User: The target is a bacterial DUF4280 domain-containing protein.

Target sequence: MSLAVVGETSVLQCSFGATPSPLIVLPDRTVMAESMLMGNILDFIPIANIEPFGMCRSKQNPAVRAAMAASGGAVQTAPCVPATVTPWISGALTVMVMGAPAIDQTAMLMCTWAGIIRIVEPGEFTVMVP

Starting nanobody: QVQLVESGGGMVQPGGSLRLSCAASGFTGSDLSTHWVRRAPGKGPEWVSTINASGDSTYYADSVKGRFTISRDNAKNTLYLQMNSLKPEDTALYYCAKSVLYSGGGYYVRVYWGQGTQVTVSS

Folding the sequences together gives this model.
């Protein structure tokens, strides 16, 4: 049992990102927790669902490597462009939102540049999913 | 009281232009990203464009690249969408959304939505 993740108030964090970001859930659904739309594992599209996490410090990010090369190592970050190309891995496999599993607080999302995106705040505190 | 108010919608012929505005007021947190999302009649919402707080990173859906330009005026707390070469397929209710970061004892993030402004492209 874990809390459902919603748009508007959820807080995401990337292991290589400088700042947190919300999950953007587009209003294509009616399933809600505390009057906010519930996310599902398909809410992983770069920019449209997953906002940048400020500056990225992953050395696997080509933009970071380019910034390091251009600065002789003085700059070791670049603006985040989330490289999320696969759905969320969620613990809530049996609860469906728009035909896909809901995102719960235990969910993780992988970035191609080796970042792990986690749920810091689910955005609501009353709806549990098994 | 926080508020987002879209304006600038209207009727225009194919090939025409419109400029949408989204005025923000009452916000005390720090801006993250701001967005345009549209909903065509009988369809689900479609993300259109995003701009970061400083205005130096912009992003567009493939369907609008080269025709739409997102911008912001931080002095006026206003987001813009310049829409050129409009097509009947661009007919939709256009919403702005704003992601805001609050700090004070921890970090909180919230996304706010406006009410929308209608754009109709027809001859």
């Amino acid at each position: 049992m874990s809390l459902a993740v919603v748009g508007e108030t959820s807080v995401l964090q990337c292991s290589f990102g400088a700042t947190p970001s919300p999950l953007i859930v587009l209003p294509d659904r009616t399933v809600m927790a505390e009057s906010m739309l519930m996310g599902n594992i398909l809410d992983f599209i770069p920019i449209a669902n997953i906002e940048p996490f400020g500056m990225c410090r992953s050395k696997q990010n080509p933009a970071v490597r380019a910034a390091m090369a251009a600065s002789g190592g003085a700059v070791q970050t670049a603006p985040c462009v989330p490289a999320t190309v696969t759905p969320w891995i969620s613990g809530a496999l049996t609860v469906m939102v728009m035909g896909a599993p809901a995102i719960d607080q235990t969910a993780m999302l992988m970035c191609t540049w080796a970042g792990i995106i986690r749920i810091v705040e689910p955005g609501e505190f009353t709806v549990m999913v098994p | 009281q926080v508020q987002l108010v879209e304006s600038g919608g209207g009727m225009v012929q194919p090939g025409g232009s419109l400029r949408l505005s989204c005025a923000a007021s009452g916000f005390t947190g720090s801006d993250l990203s701001t967005h345009w999302v549209r909903r065509a009649p009988g369809k689900g919402p479609e993300w259109v464009s995003t701009i970061n707080a400083s205005g130096d990173s912009t992003y567009y859906a493939d369907s609008v690249k080269g025709r739409f330009t997102i911008s912001r005026d931080n002095a006026k707390n206003t987001l813009y969408l310049q829409m050129n070469s409009l097509k009947p397929e661009d007919t939709a209710l256009y919403y702005c959304a704003k992601s805001v970061l609050y700090s004070g004892g921890g970090y909180y993030v919230r996304v706010y939505w406006g009410q929308g402004t209608q754009v109709t492209v027809s001859s």

Every statement about binding here comes from predicted structures, with neither structures nor outcomes measured. What happens in the first round, with the nanobody mutations Leu32 to Phe, Ser33 to Val and His35 to Asn?

Advisor: The modelled interface deteriorates sharply. In the starting CDR1, Ser33 and His35 hydrogen-bond to target Glu51, while Leu32 only grazes the target. The variant cannot be placed reliably, so its contacts are unknown, but valine lacks serine's hydroxyl and may leave that carboxylate short of a partner. The starting nanobody remains the working design.

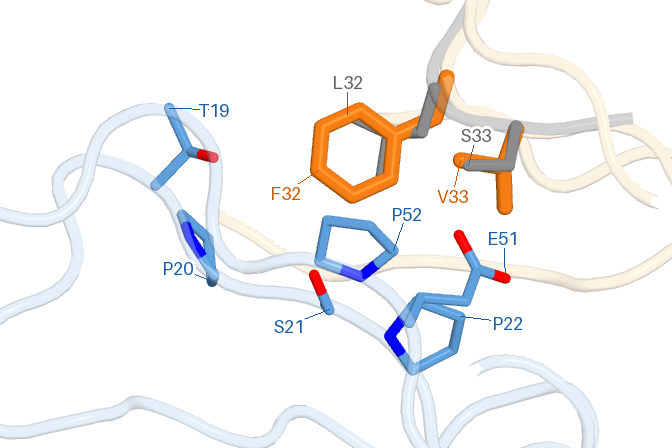
Leu32 to Phe and Ser33 to Val are overlaid on the earlier pose, with old side chains gray, new ones orange and target residues, including Pro22 and Glu51, blue. Here and below, any dashes link polar atoms that lie close in one sampled model; the text counts only contacts that most of the models share.

User: What about Val109 to Leu with Val111 to Met?

Advisor: This pair is predicted to diminish binding greatly, and is dropped. In CDR3, Val109 rests against target Val11, Ser21 and Pro22, and Val111 against target Glu8, Pro22 and Ile24. No dependable pose emerges. Both replacements are still hydrophobic, so their extra length may be the trouble.

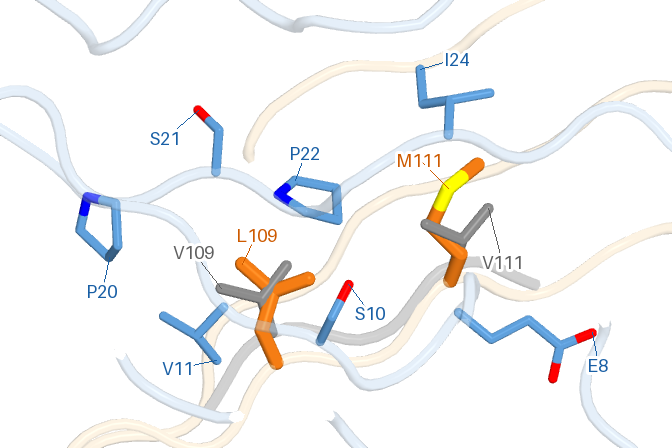
Val109 to Leu and Val111 to Met appear with target Glu8, Val11, Pro22 and Ile24.

User: And Leu32 to Ala, Ser54 to Ala and Val109 to Ala?

Advisor: The modelled interface deteriorates, so the working design stands. Ser54 in CDR2 has no lasting contact and Leu32 hardly any, while Val109 lies against the target. Trimming them could cost packing or loop support, but the variant's placement is too uncertain to tell.

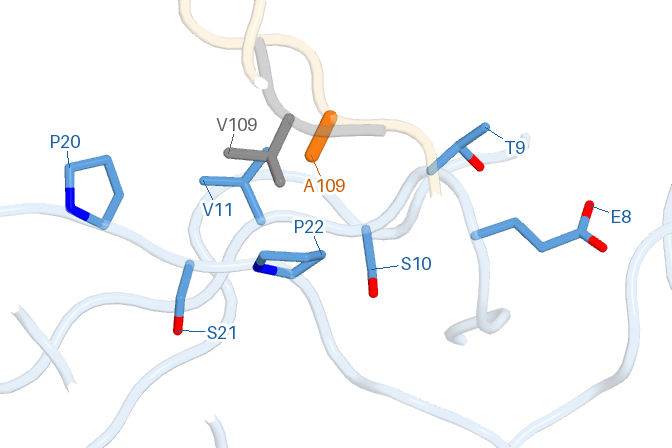
Val109 to Ala is shown near target Val11, Ser21 and Pro22.

User: How does Ser99 to Asp with Arg110 to Tyr fare?

Advisor: Predicted binding diminishes steeply, and neither is kept. In CDR3, Ser99 touches target Pro22 and hydrogen-bonds to target Glu51, while Arg110 leans on target Thr9. The new contacts are unresolved, though aspartate would plausibly repel the nearby glutamate.

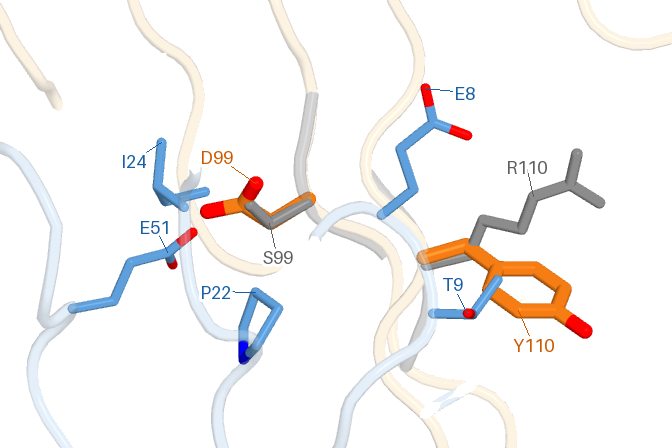
Ser99 to Asp and Arg110 to Tyr are laid onto the earlier pose beside target Thr9, Pro22 and Glu51.

User: What do Thr50 to Ile and Tyr107 to Ala do?

Advisor: They make the modelled interface deteriorate badly and are discarded. Thr50 in CDR2 meets target Ile47, and Tyr107 in CDR3 covers target Pro20. Isoleucine might crowd its site, and alanine gives up a ring suited to stacking on proline, but there is no trustworthy pose to check either idea.

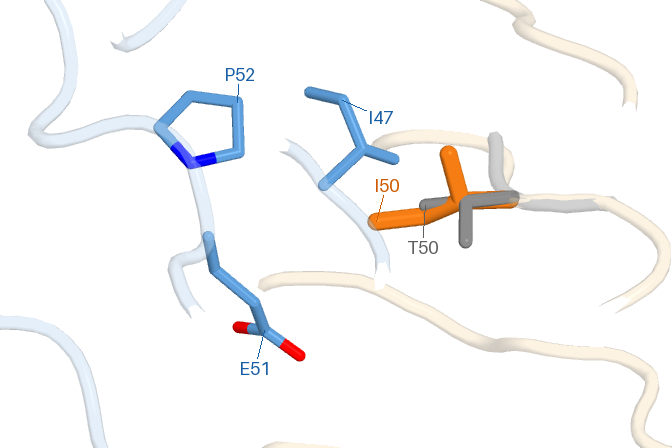
Thr50 to Ile is drawn with target Ile47, Glu51 and Pro52.

User: Suppose the mutations are Arg110 to Gln and Val111 to Tyr?

Advisor: Binding is predicted to diminish markedly, leaving the working design unchanged. Arg110 touches target Thr9, and Val111 pairs its backbone with that of target Glu8. The variant has no clear placement. A bulky ring at 111 could push those backbones apart.

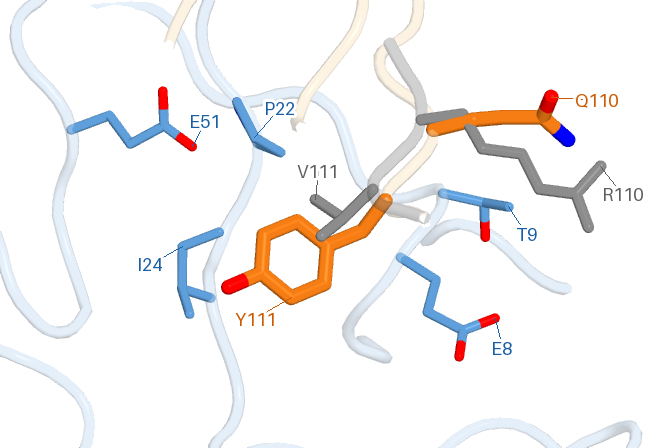
Arg110 to Gln and Val111 to Tyr are superposed on the earlier pose near target Glu8, Thr9 and Pro22.

User: What follows from Ser99 to Thr, Val109 to Leu and Val111 to Leu?

Advisor: The modelled interface deteriorates severely, and the set is rejected. All three original residues touch target Pro22, so enlarging them together may overfill the space around it. Without a credible pose, no single mutation can be blamed.

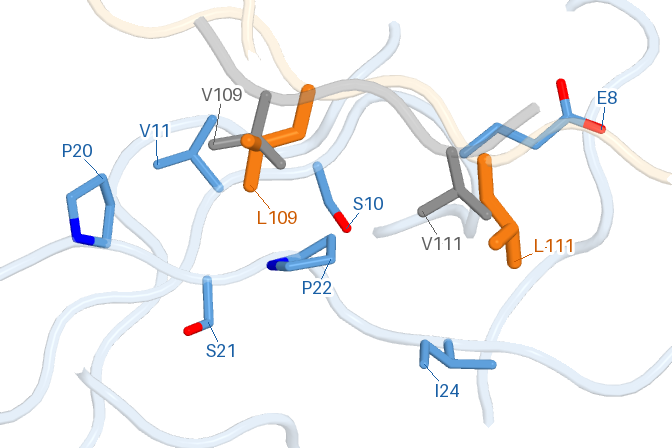
Val109 to Leu and Val111 to Leu are seen with target Val11, Pro22 and Ile24.

User: And Val109 to Leu paired with Arg110 to Tyr?

Advisor: That is expected to diminish binding, so both are left behind. The original pair contacts target Thr9, Val11, Ser21 and Pro22, and where the replacements sit is uncertain. Leucine at 109 recurs in losing variants, which suggests limited room, although it never appears alone.

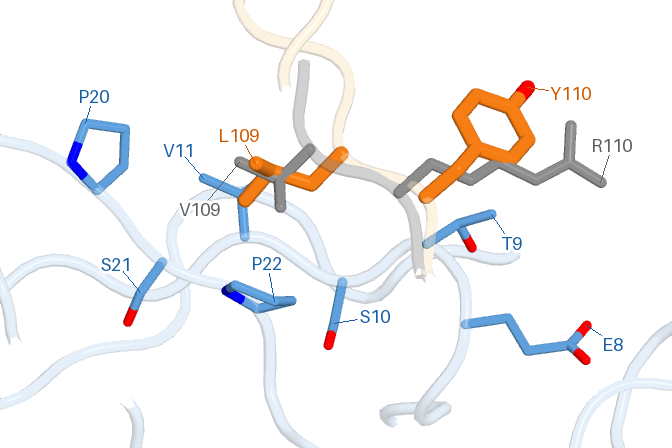
Val109 to Leu and Arg110 to Tyr appear beside target Thr9, Val11 and Pro22.

User: How about Leu101 to Ile with Tyr108 to Ile?

Advisor: The modelled interface improves, and both CDR3 mutations enter the working design. Ile101 lies against target Pro20 just as leucine does, and position 108 has no persistent target contact before or after. The contacts do not explain the gain.

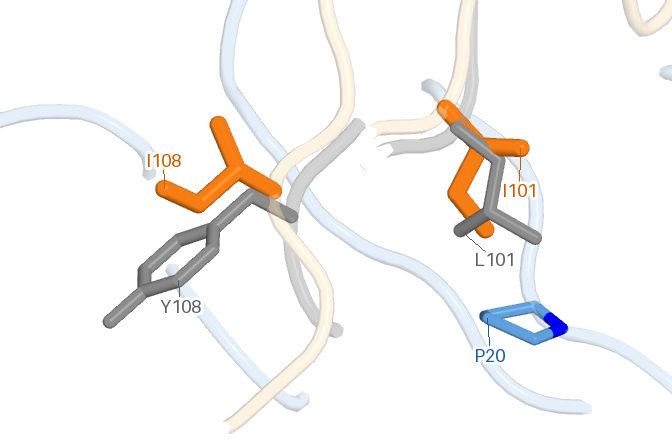
Leu101 to Ile and Tyr108 to Ile are shown with target Pro20.

User: What comes of Ser103 to Arg and Val109 to Ala?

Advisor: Together they are predicted to boost binding, and both carry forward. Neither residue at 103, in CDR3, holds a target contact. Ala109 keeps target Pro22 but loses target Val11, while the binder's Leu32 gains contact with target Ser21. A smaller side chain may let the loops settle differently. Yet Ala109 also features in the losing third round, so its value may depend on context, or Arg103 may be responsible.

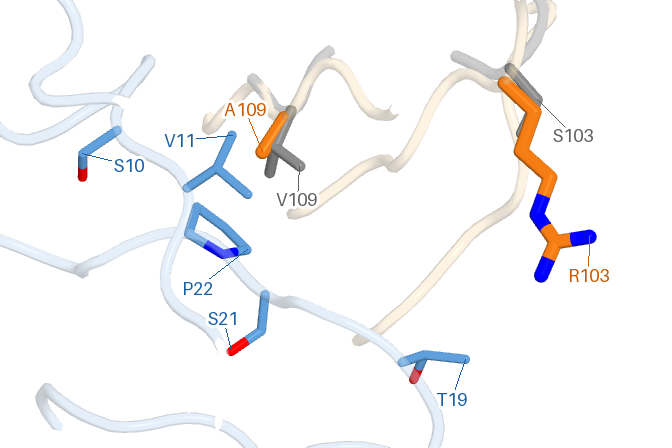
Val109 to Ala and Ser103 to Arg are drawn with target Val11, Ser21 and Pro22.

User: What about Tyr59 to Arg and Ser99 to Asn?

Advisor: Predicted binding diminishes greatly, and neither is adopted. Tyr59 in CDR2 rests on target Ile47, and Ser99 hydrogen-bonds to target Glu51. The variant lacks a reliable pose. Arginine may suit the hydrophobic patch poorly, and asparagine may place its hydrogen-bond donor awkwardly.

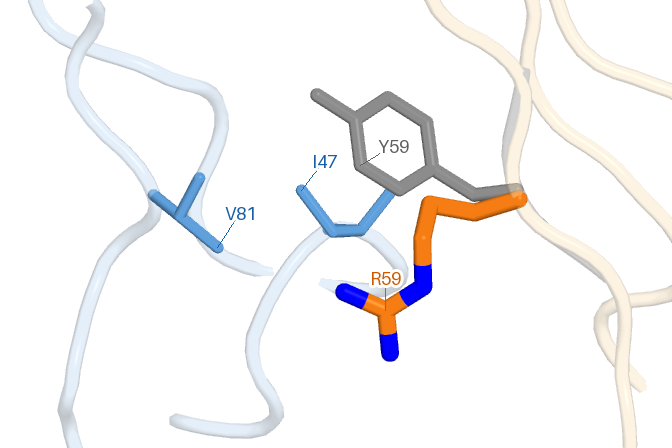
Tyr59 to Arg is overlaid on the earlier pose beside target Ile47 and Val81.

User: And Ala109 to Ile with Val111 to Lys?

Advisor: Here the modelled interface deteriorates sharply, so the working design holds. Ala109 and Val111 share target Pro22, and Val111 also meets target Glu8. The new contacts cannot be assigned. Lysine could in principle pair with that glutamate, but both replacements probably demand too much room.

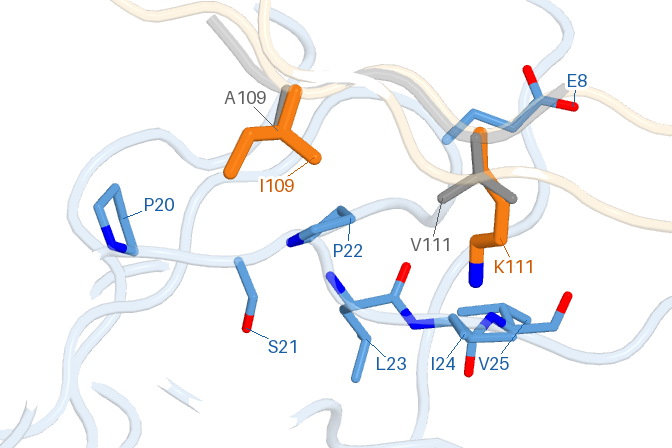
Ala109 to Ile and Val111 to Lys are laid onto the earlier pose near target Glu8, Pro22 and Ile24.

User: How do His35 to Asp and Val111 to Asn fare?

Advisor: They are predicted to diminish binding severely and are set aside. In the working design, His35 lies against target Ile24 and Glu51, and Val111 against target Glu8 and Pro22. No convincing pose results. Aspartate could repel target Glu51, while asparagine makes a nonpolar packing residue polar.

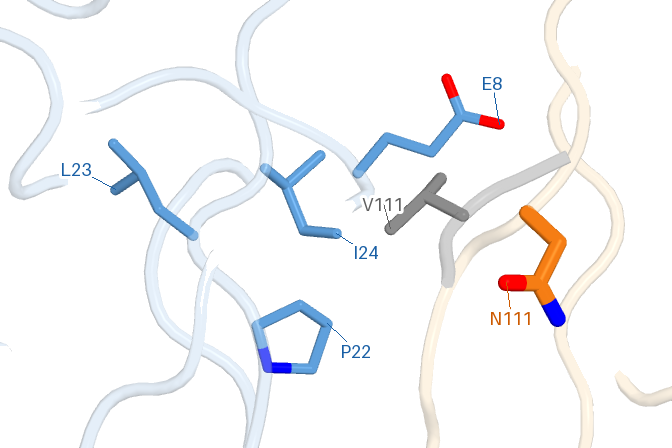
Val111 to Asn is shown with target Glu8, Pro22 and Ile24.

User: What happens with His35 to Tyr, Ser99 to Leu and Ala109 to Leu?

Advisor: The modelled interface deteriorates heavily, and none is retained. His35 and Ser99 flank target Glu51, and Ala109 touches target Pro22. The variant's placement is unresolved, but all three side chains grow and position 99 loses its hydroxyl, suggesting crowding and a lost hydrogen bond.

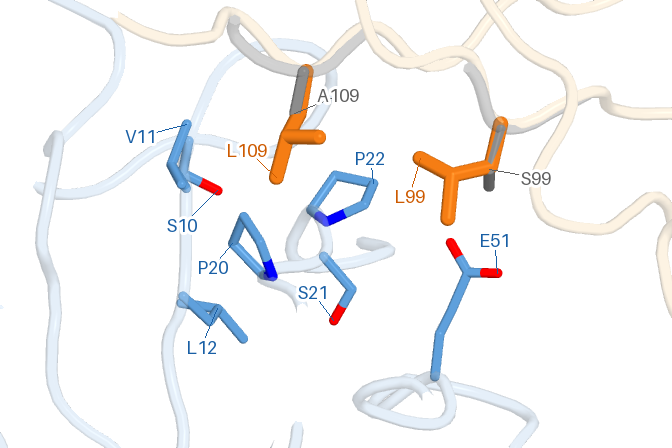
Ala109 to Leu and Ser99 to Leu are superposed on the earlier pose with target Val11, Pro22 and Glu51.

User: And Tyr59 to Phe, Ser99 to Thr and Arg110 to Gly?

Advisor: These are predicted to boost binding, and all join the working design. Phe59 keeps target Ile47 and adds target Val81, fitting company for a nonpolar ring. Thr99 preserves the hydrogen bond to target Glu51 and, with its extra methyl, nestles against target Pro22, Ile24 and Glu51. Gly110 trades contact with target Thr9 for a backbone hydrogen bond to target Glu8, perhaps through added flexibility.

CDR1 also engages target Glu51 more fully, through Leu32 packing and hydrogen bonds from His35 and the Ser33 backbone. No mutation can take sole credit, though Thr99 being tolerated here points toward the leucines in the seventh round's loss.

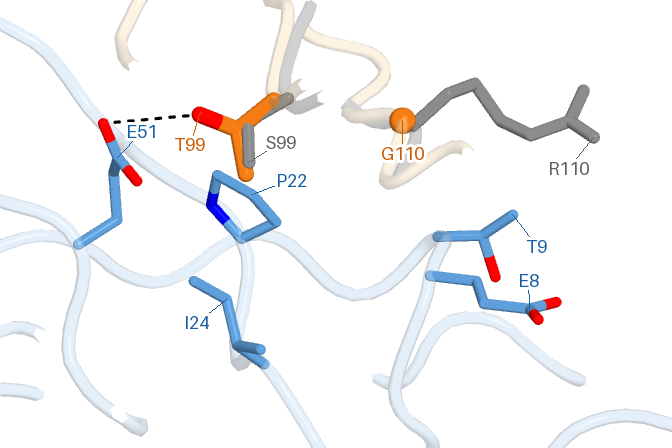
Ser99 to Thr and Arg110 to Gly appear with target Glu8, Thr9, Pro22, Ile24 and Glu51.

User: Which design is best overall, and what does this target want from a binder?

Advisor: The best is the current working design, whose modelled interface is confidently placed and improves greatly on the start. It carries Tyr59 to Phe, Ser99 to Thr, Leu101 to Ile, Ser103 to Arg, Tyr108 to Ile, Val109 to Ala and Arg110 to Gly.

Final sequence: QVQLVESGGGMVQPGGSLRLSCAASGFTGSDLSTHWVRRAPGKGPEWVSTINASGDSTFYADSVKGRFTISRDNAKNTLYLQMNSLKPEDTALYYCAKTVIYRGGGYIAGVYWGQGTQVTVSS

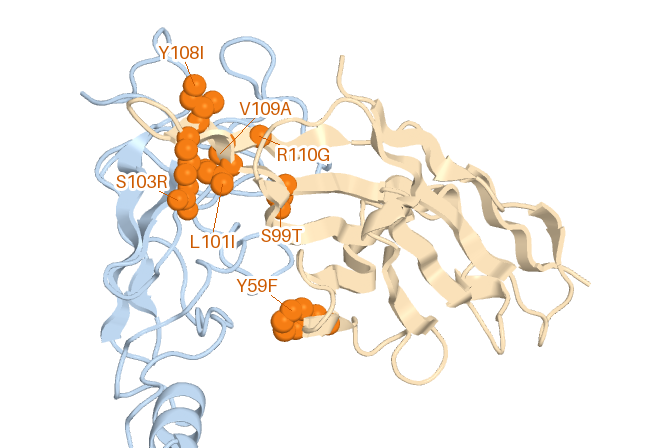
The whole complex shows the target in pale blue and the binder in pale orange, with side chains that differ from the start as orange spheres.

The predictions favor hydrogen-bond donors around target Glu51, supplied by the binder's Ser33, His35 and Thr99. They also favor compact residues along target Glu8 and Pro22, where the binder's Ala109 and Val111 pack and the backbones of Gly110 and Val111 form hydrogen bonds.

Nonpolar surfaces provide most of the rest. The binder's Trp47, Thr50 and Phe59 surround target Ile47, and its Ile101 and Tyr107 cover target Pro20. Framework Val37, Arg39, Pro45 and Trp113 meet target Leu26 through Asp28, with the arginine bonding to the backbone, though no round varies them.

Because every round combines mutations, the warnings are inferences. The predictions disfavor acidic or bulkier residues at binder positions 35 and 99, threonine at 99 excepted, anything larger than valine at 109, and longer or polar replacements for Val111.